Mutating a nanobody against an SSCRP protein from leotiomyceta

Target sequence: MHFSTASLLAVLSASAAAAEQMQINYYNDACSSYAGQVDVTWATKLYGGPDNCYNYHFGQFANIANCYEGRCLCNFFSGQNCGGNNIGQANNGGNCVQVQNAQSFACYYS

Starting nanobody, numbered sequentially along the chain: QVQLVESGGGSAQPGGSLRLSCAVSGSIDDNVFLGWFRQAPGKQRELVARIFVAFDVANYADSVKGRFTISRDNGWNTVYLQSNSLKPEDSAVYYCNVNIFDPSSNKGYNYWGQGTQVTVSS

A model of the two together, with the target as the first chain:
């Protein structure tokens, strides 16, 4: 009766794999040397507030390194709570966006 | 060339309503923000509400959530602000705004209307 532990491990692995919608990478150069990432998930929306806004700043540049949906976009804003100016937009194409002045971002997928 | 023409401003009593309209002319795609900002005398211009058209998602200032609703005509370049439960602190010049992201320059460009006055009596 020793197979029940293997079944529990498989269930936990499946739950973790279903979480990510896209991956944003951050860099201190023009999107060459990886410095960090944010995995955009359903849970990330809950922490980012009711309008899918996430107060976060890191590095100098960002791109969408992986999109697991048909279309992914992230808008970066100079203010908190997605206020201020839209200073850059990342998309499925992996374009490199300057984010040194960003205080928040919002991401969308479909 | 994008041009913006606001209408629907005027006077209201506290608790009243106004509907602002903005006609957006010119060629724009769906990778735009359509929105409303306002500026009271002696204050900085502030975001009221905007829609990211590509995903039809609205964003509101905390001071207007639950009272104001932004919308647009499907297929037409007209954006509306339904302003309910108006308060004296809502008195300001309201500006229509279009922010167009240009992927070739990787920059957003702002276009502004001339503004429409909203006055809520005390």
């Amino acid at each position: 009766m020793h197979f029940s532990t293997a079944s529990l491990l498989a269930v936990l692995s499946a739950s973790a794999a279903a979480a990510e919608q896209m991956q944003i990478n951050y860099y201190n150069d023009a999107c060459s040397s990886y410095a960090g990432q944010v995995d955009v998930t359903w849970a990330t929306k809950l922490y980012g507030g009711p309008d899918n806004c996430y107060n976060y700043h890191f590095g100098q540049f960002a791109n969408i390194a992986n999109c697991y949906e048909g279309r992914c976009l992230c808008n970066f804003f100079s203010g908190q709570n997605c206020g201020g100016n839209n200073i850059g937009q990342a998309n499925n194409g992996g374009n490199c966006v300057q984010v040194q002045n960003a205080q928040s971002f919002a991401c969308y997928y479909s | 060339q994008v041009q913006l023409v606001e209408s629907g401003g005027g006077s209201a009593q506290p608790g009243g309503s106004l509907r602002l309209s903005c006609a957006v002319s010119g060629s724009i795609d769906d990778n735009v923000f359509l929105g409303w900002f306002r500026q009271a005398p002696g204050k900085q211009r502030e975001l009221v509400a905007r829609i990211f058209v590509a995903f039809d998602v609205a964003n509101y200032a905390d001071s207007v959530k639950g009272r104001f609703t932004i919308s647009r005509d499907n297929g037409w370049n007209t954006v509306y602000l339904q302003s309910n439960s108006l308060k004296p602190e809502d008195s300001a010049v309201y500006y229509c705004n279009v922010n167009i992201f240009d992927p070739s320059s990787n920059k957003g460009y702002n276009y502004w209307g001339q503004g429409t006055q909203v006055t809520v009596s005390s």

All structures and binding effects described here were computed, and none were measured.

Design 1. Phe52Tyr/Phe101Leu changed two aromatics of the starting nanobody, the initial template. Phe52 (CDR2) had rested on target Leu73 and Tyr108, and Phe101 (CDR3) on target Gly88 and Gln89. The pair was expected to weaken binding greatly. No reliable pose emerged. Either a hydroxyl on a greasy patch or the loss of a flat ring could have been responsible.

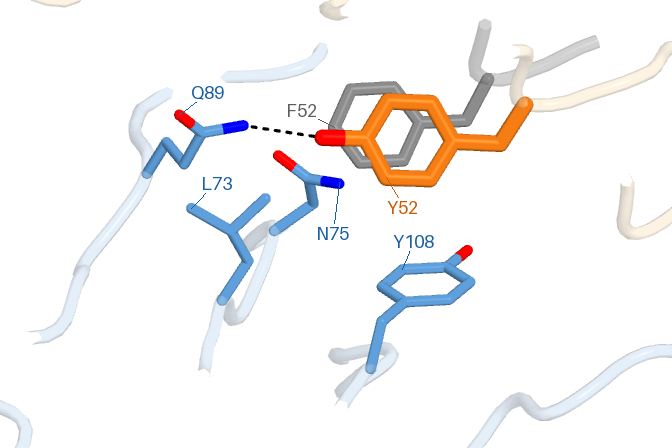
Phe52Tyr near target Leu73 and Tyr108, with the old side chain gray, the new one orange and target residues blue. These views use one predicted model apiece and draw its polar contacts as dashes; the description keeps to bonds found in a majority of the models.

Design 2. Asp30Ser/Asn59Gly replaced a CDR1 salt bridge partner of target Arg71 and a CDR2 residue grazing target Asp51 and Cys82. In this variant, predicted binding was far weaker than in the template. The complex could not be modelled confidently; lost charge pairing or a looser CDR2 may have contributed.

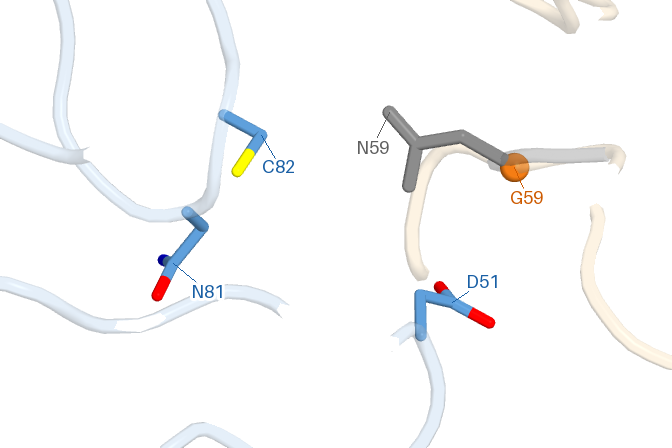
Asn59Gly overlaid on the template's pose, near target Asp51, Asn81 and Cys82.

Design 3. Phe52Asp/Asn99Leu altered the ring on target Leu73 and Tyr108 and a CDR3 residue that brushed target Asn86. This nanobody was predicted to bind much more loosely. It had no dependable pose, plausibly because a carboxylate suited that hydrophobic surface poorly.

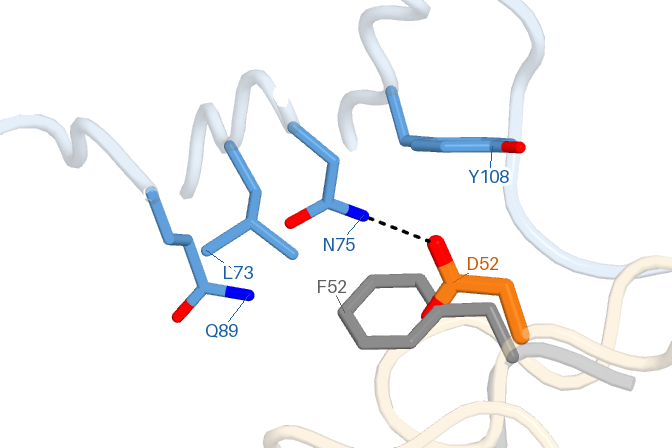
Phe52Asp near target Leu73, Asn75 and Tyr108.

Design 4. Phe33Trp/Val57Ile enlarged two side chains. Phe33 (CDR1) had lain against target Asn75, Phe77 and Asn86, and Val57 (CDR2) against target Tyr108. The predictions made this a major downgrade to binding. Placement became uncertain, perhaps because one site or both lacked spare room.

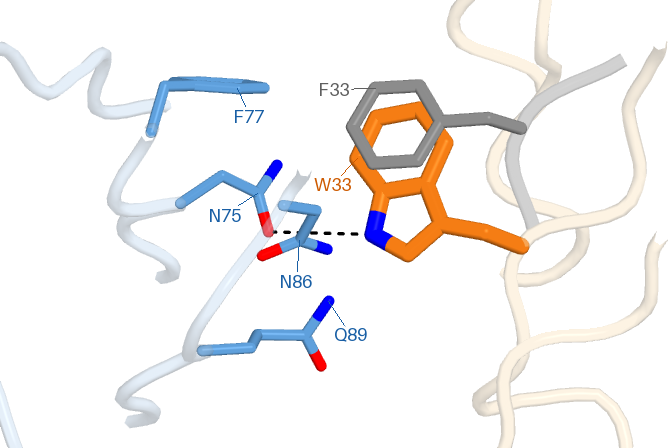
Phe33Trp near target Asn75, Phe77 and Asn86.

Design 5. Phe33Trp/Arg50Gln/Phe55Tyr combined the same tryptophan with two CDR2 mutations. Arg50 had packed against target Phe77 and hydrogen-bonded to the backbone of target Cys82 and Gly84. Phe55 had covered target Arg71, Leu73 and Tyr108 through Ser110. Binding was expected to fall sharply. No trustworthy pose was found; glutamine may have lacked arginine's reach, though three contacts had changed at once.

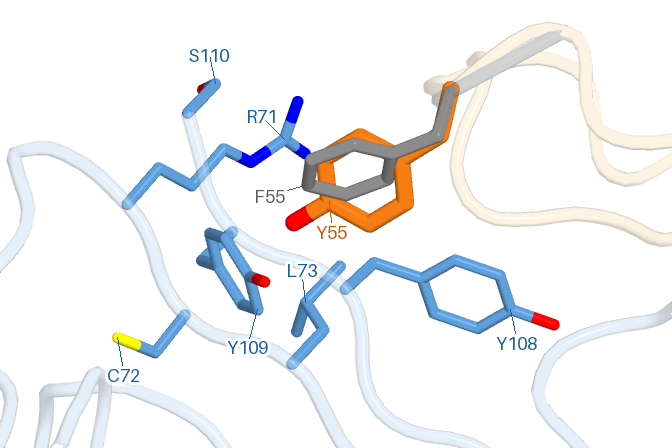
Phe55Tyr overlaid on the template's pose, near target Arg71, Leu73 and Tyr108 through Ser110.

Design 6. Ala54Leu/Asn106Gly changed a CDR2 residue skimming target Arg71 and a CDR3 residue hydrogen-bonded to target Asn95 and the Cys96 backbone. Modelled binding was far stronger than in the template, and both mutations were carried forward. Leu54 only grazed target Arg71 and Leu73, but Gly106 formed a backbone-to-backbone hydrogen bond with target Gln89. Pro103 gained a backbone hydrogen bond to target Asn91, and Asn99 packed against target Asn86. Glycine probably let CDR3 settle closer, although its effect was not isolated. The gain came despite losing the Asp30 salt bridge and Phe55's contact with target Leu73.

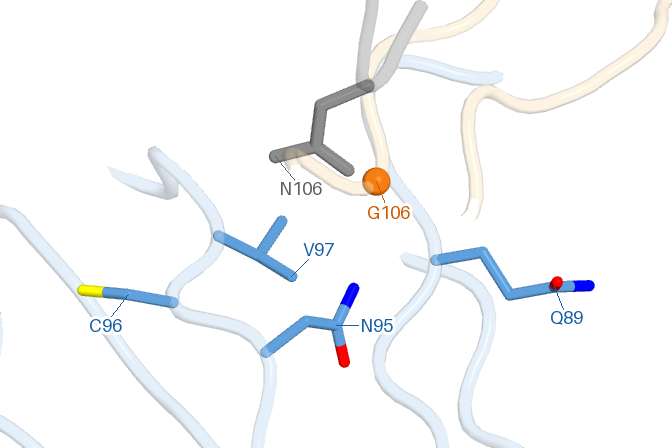
Asn106Gly near target Gln89, Asn95 and Cys96.

Design 7. Asn31Arg/Ser104Gly/Gly106Asn replaced both Asn31 (CDR1) and Gly106, each hydrogen-bonded to target Gln89, along with Ser104 (CDR3), which brushed target Asn95 and Cys96. The variant was predicted to hold the target much more loosely. Its pose was unreliable. Restoring a side chain at 106 may have undone the close backbone approach.

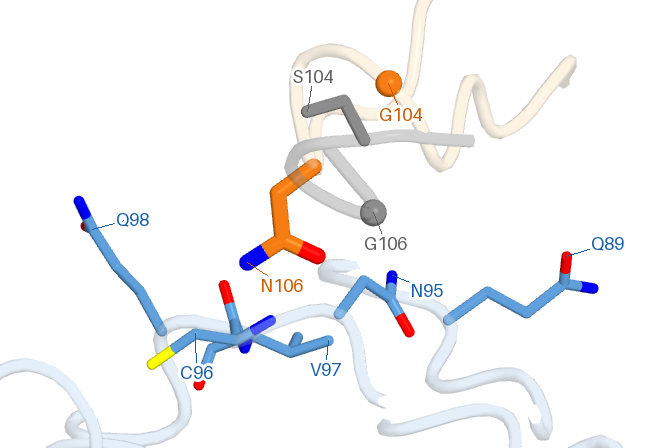
Gly106Asn and Ser104Gly overlaid on the template's pose, near target Gln89, Asn95 and Cys96.

Design 8. Leu54Ser/Phe55Asn/Ala58Ser made CDR2 more polar. Leu54 had grazed target Arg71 and Leu73, Phe55 had rested on target Lys45 and Tyr108 through Ser110, and Ala58 had no lasting contact. This amounted to a large predicted downgrade. No confident complex resulted, and losing the broad Phe55 ring seemed the likeliest cause.

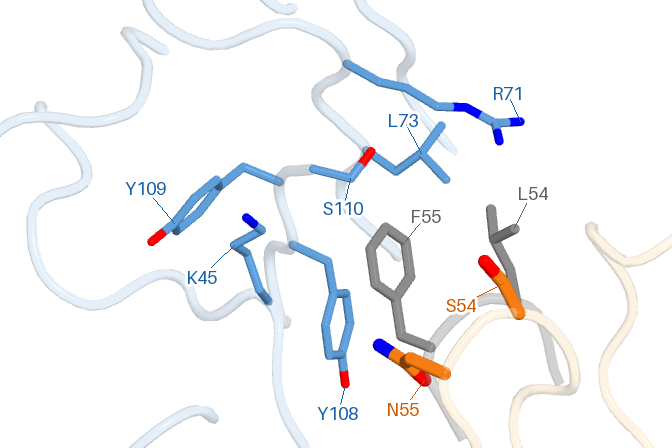
Phe55Asn and Leu54Ser overlaid on the template's pose, near target Lys45, Arg71, Leu73 and Tyr108.

Design 9. Asn31Arg/Leu54Val/Ile100Ala altered the CDR1 hydrogen bond to target Gln89, the light contact with target Arg71 and Leu73, and a CDR3 residue without a steady partner. The set was expected to weaken binding greatly. Arg31 kept a backbone hydrogen bond to target Gln89 and packed against target Arg71 and Leu73, bringing two positive charges together. That repulsion may have outweighed the restored Asp30 salt bridge. Contacts at 54 and 100 were unchanged.

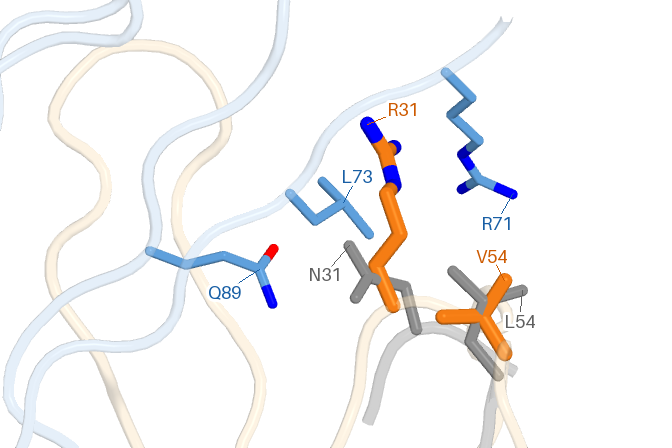
Asn31Arg and Leu54Val near target Arg71, Leu73 and Gln89.

Design 10. Leu54Met/Asn99Lys/Ser105Ala changed Leu54 beside target Arg71 and Leu73, Asn99, which packed and hydrogen-bonded with target Asn86, and Ser105 (CDR3), which skimmed target Asn95 through Val97. Computed binding was far weaker than in the template. No pose was convincing, possibly because a long, charged lysine fitted badly against target Asn86.

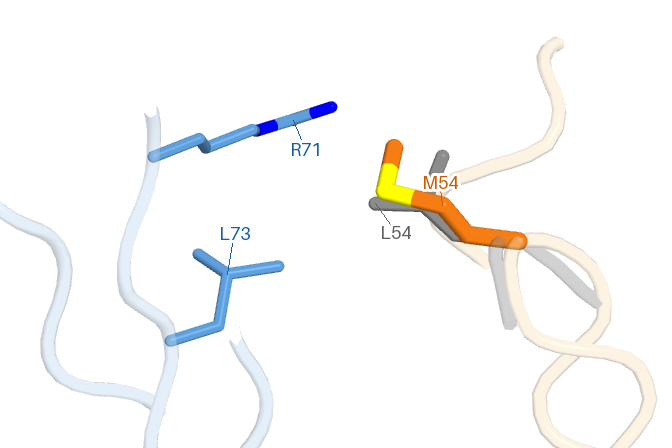
Leu54Met overlaid on the template's pose, near target Arg71 and Leu73.

Design 11. Asn31Ser/Gly106His again replaced both hydrogen-bond partners of target Gln89. The nanobody was predicted to bind much less tightly. It could not be placed reliably. Serine may have been too short, or histidine too bulky for the backbone pairing.

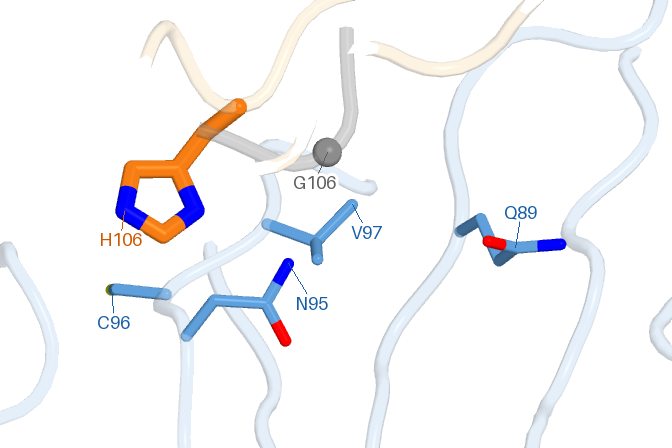
Gly106His overlaid on the template's pose, near target Gln89, Asn95 and Cys96.

Design 12. Phe101Tyr/Gly108Ala modified CDR3, where Phe101 had lain on target Asn86, Gly88 and Gln89 and Gly108 had brushed target Ile87. This was a predicted upgrade and became the template. Tyr101 kept the ring's packing and added hydrogen bonds to target Asn75 and Asn86, while Ala108 packed against target Asn86 and Ile87. Either addition could have tightened the fit, even though Phe52 lost contact with target Leu73.

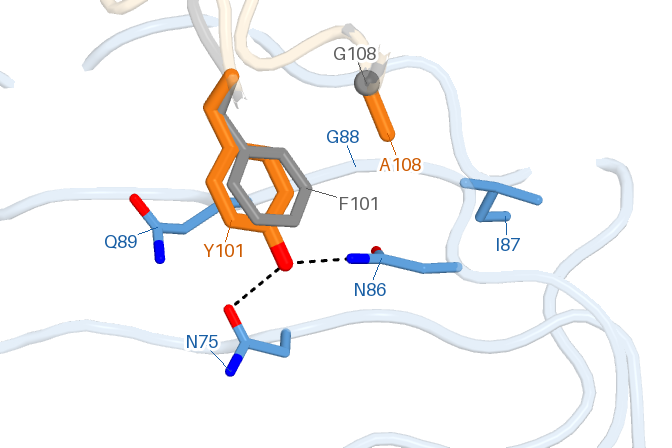
Phe101Tyr and Gly108Ala near target Asn75 and Asn86 through Gln89.

Design 13. Phe33Leu/Leu54Tyr replaced the ring on target Asn75, Phe77 and Asn86 and the leucine near target Arg71 and Leu73. Binding was expected to weaken substantially. Tyr54 packed and hydrogen-bonded with target Arg71, but Leu33 missed target Asn75. Despite some new contacts elsewhere, the hydrogen bonds from Tyr101 to target Asn86 and from Pro103 to target Asn91 disappeared, suggesting that the nanobody had shifted.

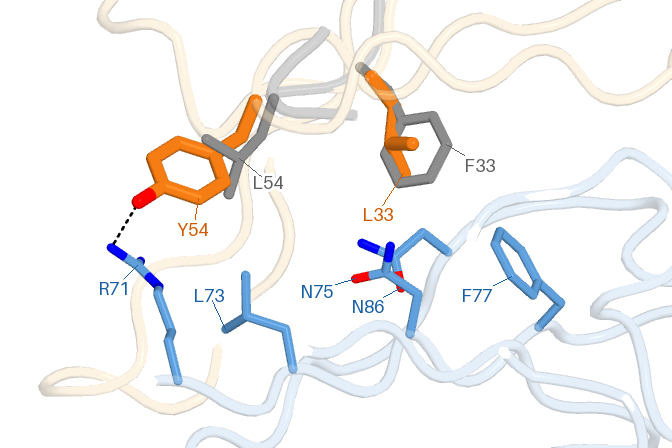
Phe33Leu and Leu54Tyr near target Arg71, Leu73, Asn75, Phe77 and Asn86.

Design 14. Arg50Ser/Gly106Asp changed the arginine spanning target Phe77, Cys82 and Gly84 and the glycine paired with target Gln89. Modelled binding was far weaker than in the template. Ser50 made no lasting contact, and Asp106 only skimmed target Cys96 through Gln98. Pro103 also lost its hydrogen bonds to target Asn91 and Asn95. New contacts from Phe37, Phe52 and Asn59 apparently could not replace two anchors.

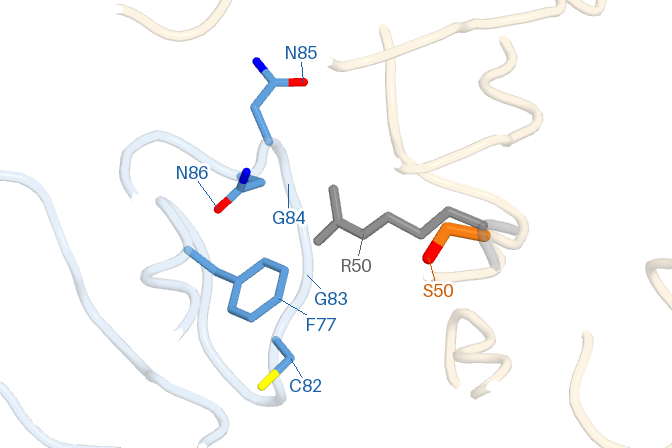
Arg50Ser near target Phe77 and Cys82 through Asn86.

Design 15. Val57Phe/Pro103Gln replaced the valine on target Tyr108 and the proline whose backbone bonded to target Asn91 and Asn95. The variant was predicted to bind much more loosely. Phe57 reached target Asp51 and Asn52 as well as Tyr108, but Gln103 kept only glancing contacts, and Gly106 lost its bond to target Gln89. Proline's rigidity had probably helped shape CDR3.

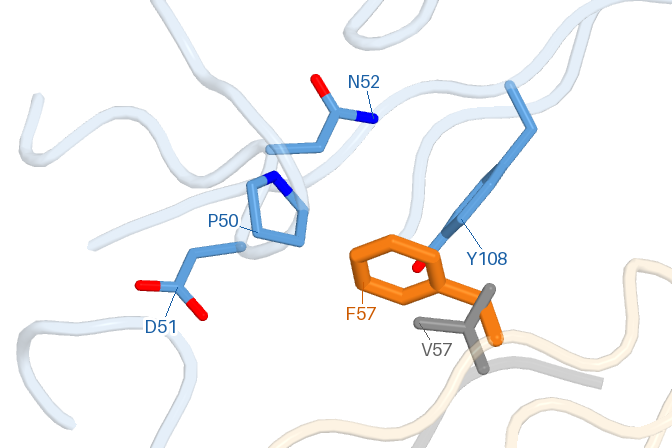
Val57Phe near target Asp51, Asn52 and Tyr108.

Design 16. Asn99Val/Tyr101Phe/Ser104Phe changed three CDR3 residues. Asn99 had packed against target Asn86, Tyr101 had added hydrogen bonds with target Asn75 and Asn86 to its ring packing, and Ser104 had brushed target Asn95 and Cys96. The predictions made this an upgrade, and all three were kept. Val99 and Phe101 preserved the packing, and Phe104 touched only lightly. The contacts did not explain the gain, but the Tyr101 hydroxyl appeared dispensable.

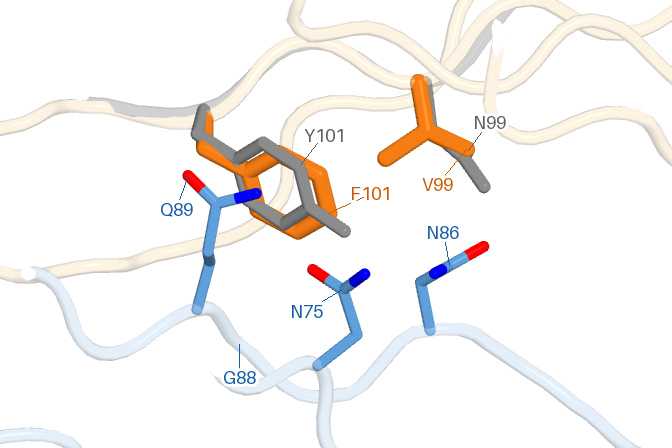
Tyr101Phe and Asn99Val near target Asn75, Asn86, Gly88 and Gln89.

Design 16 was the best overall, with a confidently modelled interface and far stronger predicted binding than the start. It carried Ala54Leu/Asn99Val/Ser104Phe/Asn106Gly/Gly108Ala.

Final sequence: QVQLVESGGGSAQPGGSLRLSCAVSGSIDDNVFLGWFRQAPGKQRELVARIFVLFDVANYADSVKGRFTISRDNGWNTVYLQSNSLKPEDSAVYYCNVVIFDPFSGKAYNYWGQGTQVTVSS

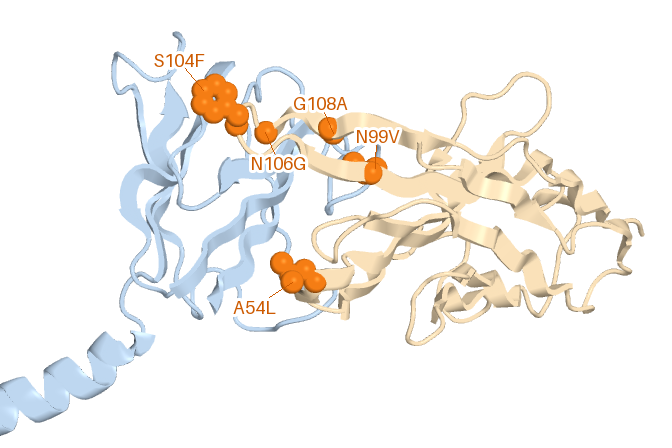
The final complex, with the target pale blue, the nanobody pale orange and side chains differing from the start as orange spheres.

Every design combined mutations, so preferences at single positions remained inferences. The predictions favored aromatic packing: Phe33 on target Asn75, Phe77 and Asn86, Phe52 and Phe55 around target Tyr108 with Val57 alongside, and Phe or Tyr at 101 over target Gly88 and Gln89. They favored Arg50 reaching the backbone of target Cys82 and Gly84, and Asn31 bonding to target Gln89. In CDR3 they favored Pro103 and Gly106, whose backbones met target Asn91, Asn95 and Gln89, with compact nonpolar residues at 99 and 108 against target Asn86. Leu54 and Phe104 came with gains but touched little.

The predictions argued against polar replacements at 52 and 55, resizing Phe33, shortening Arg50, placing a positive charge near target Arg71, and replacing Pro103 or Gly106. Added contacts at the edge did not compensate when the CDR3 backbone bonds were lost.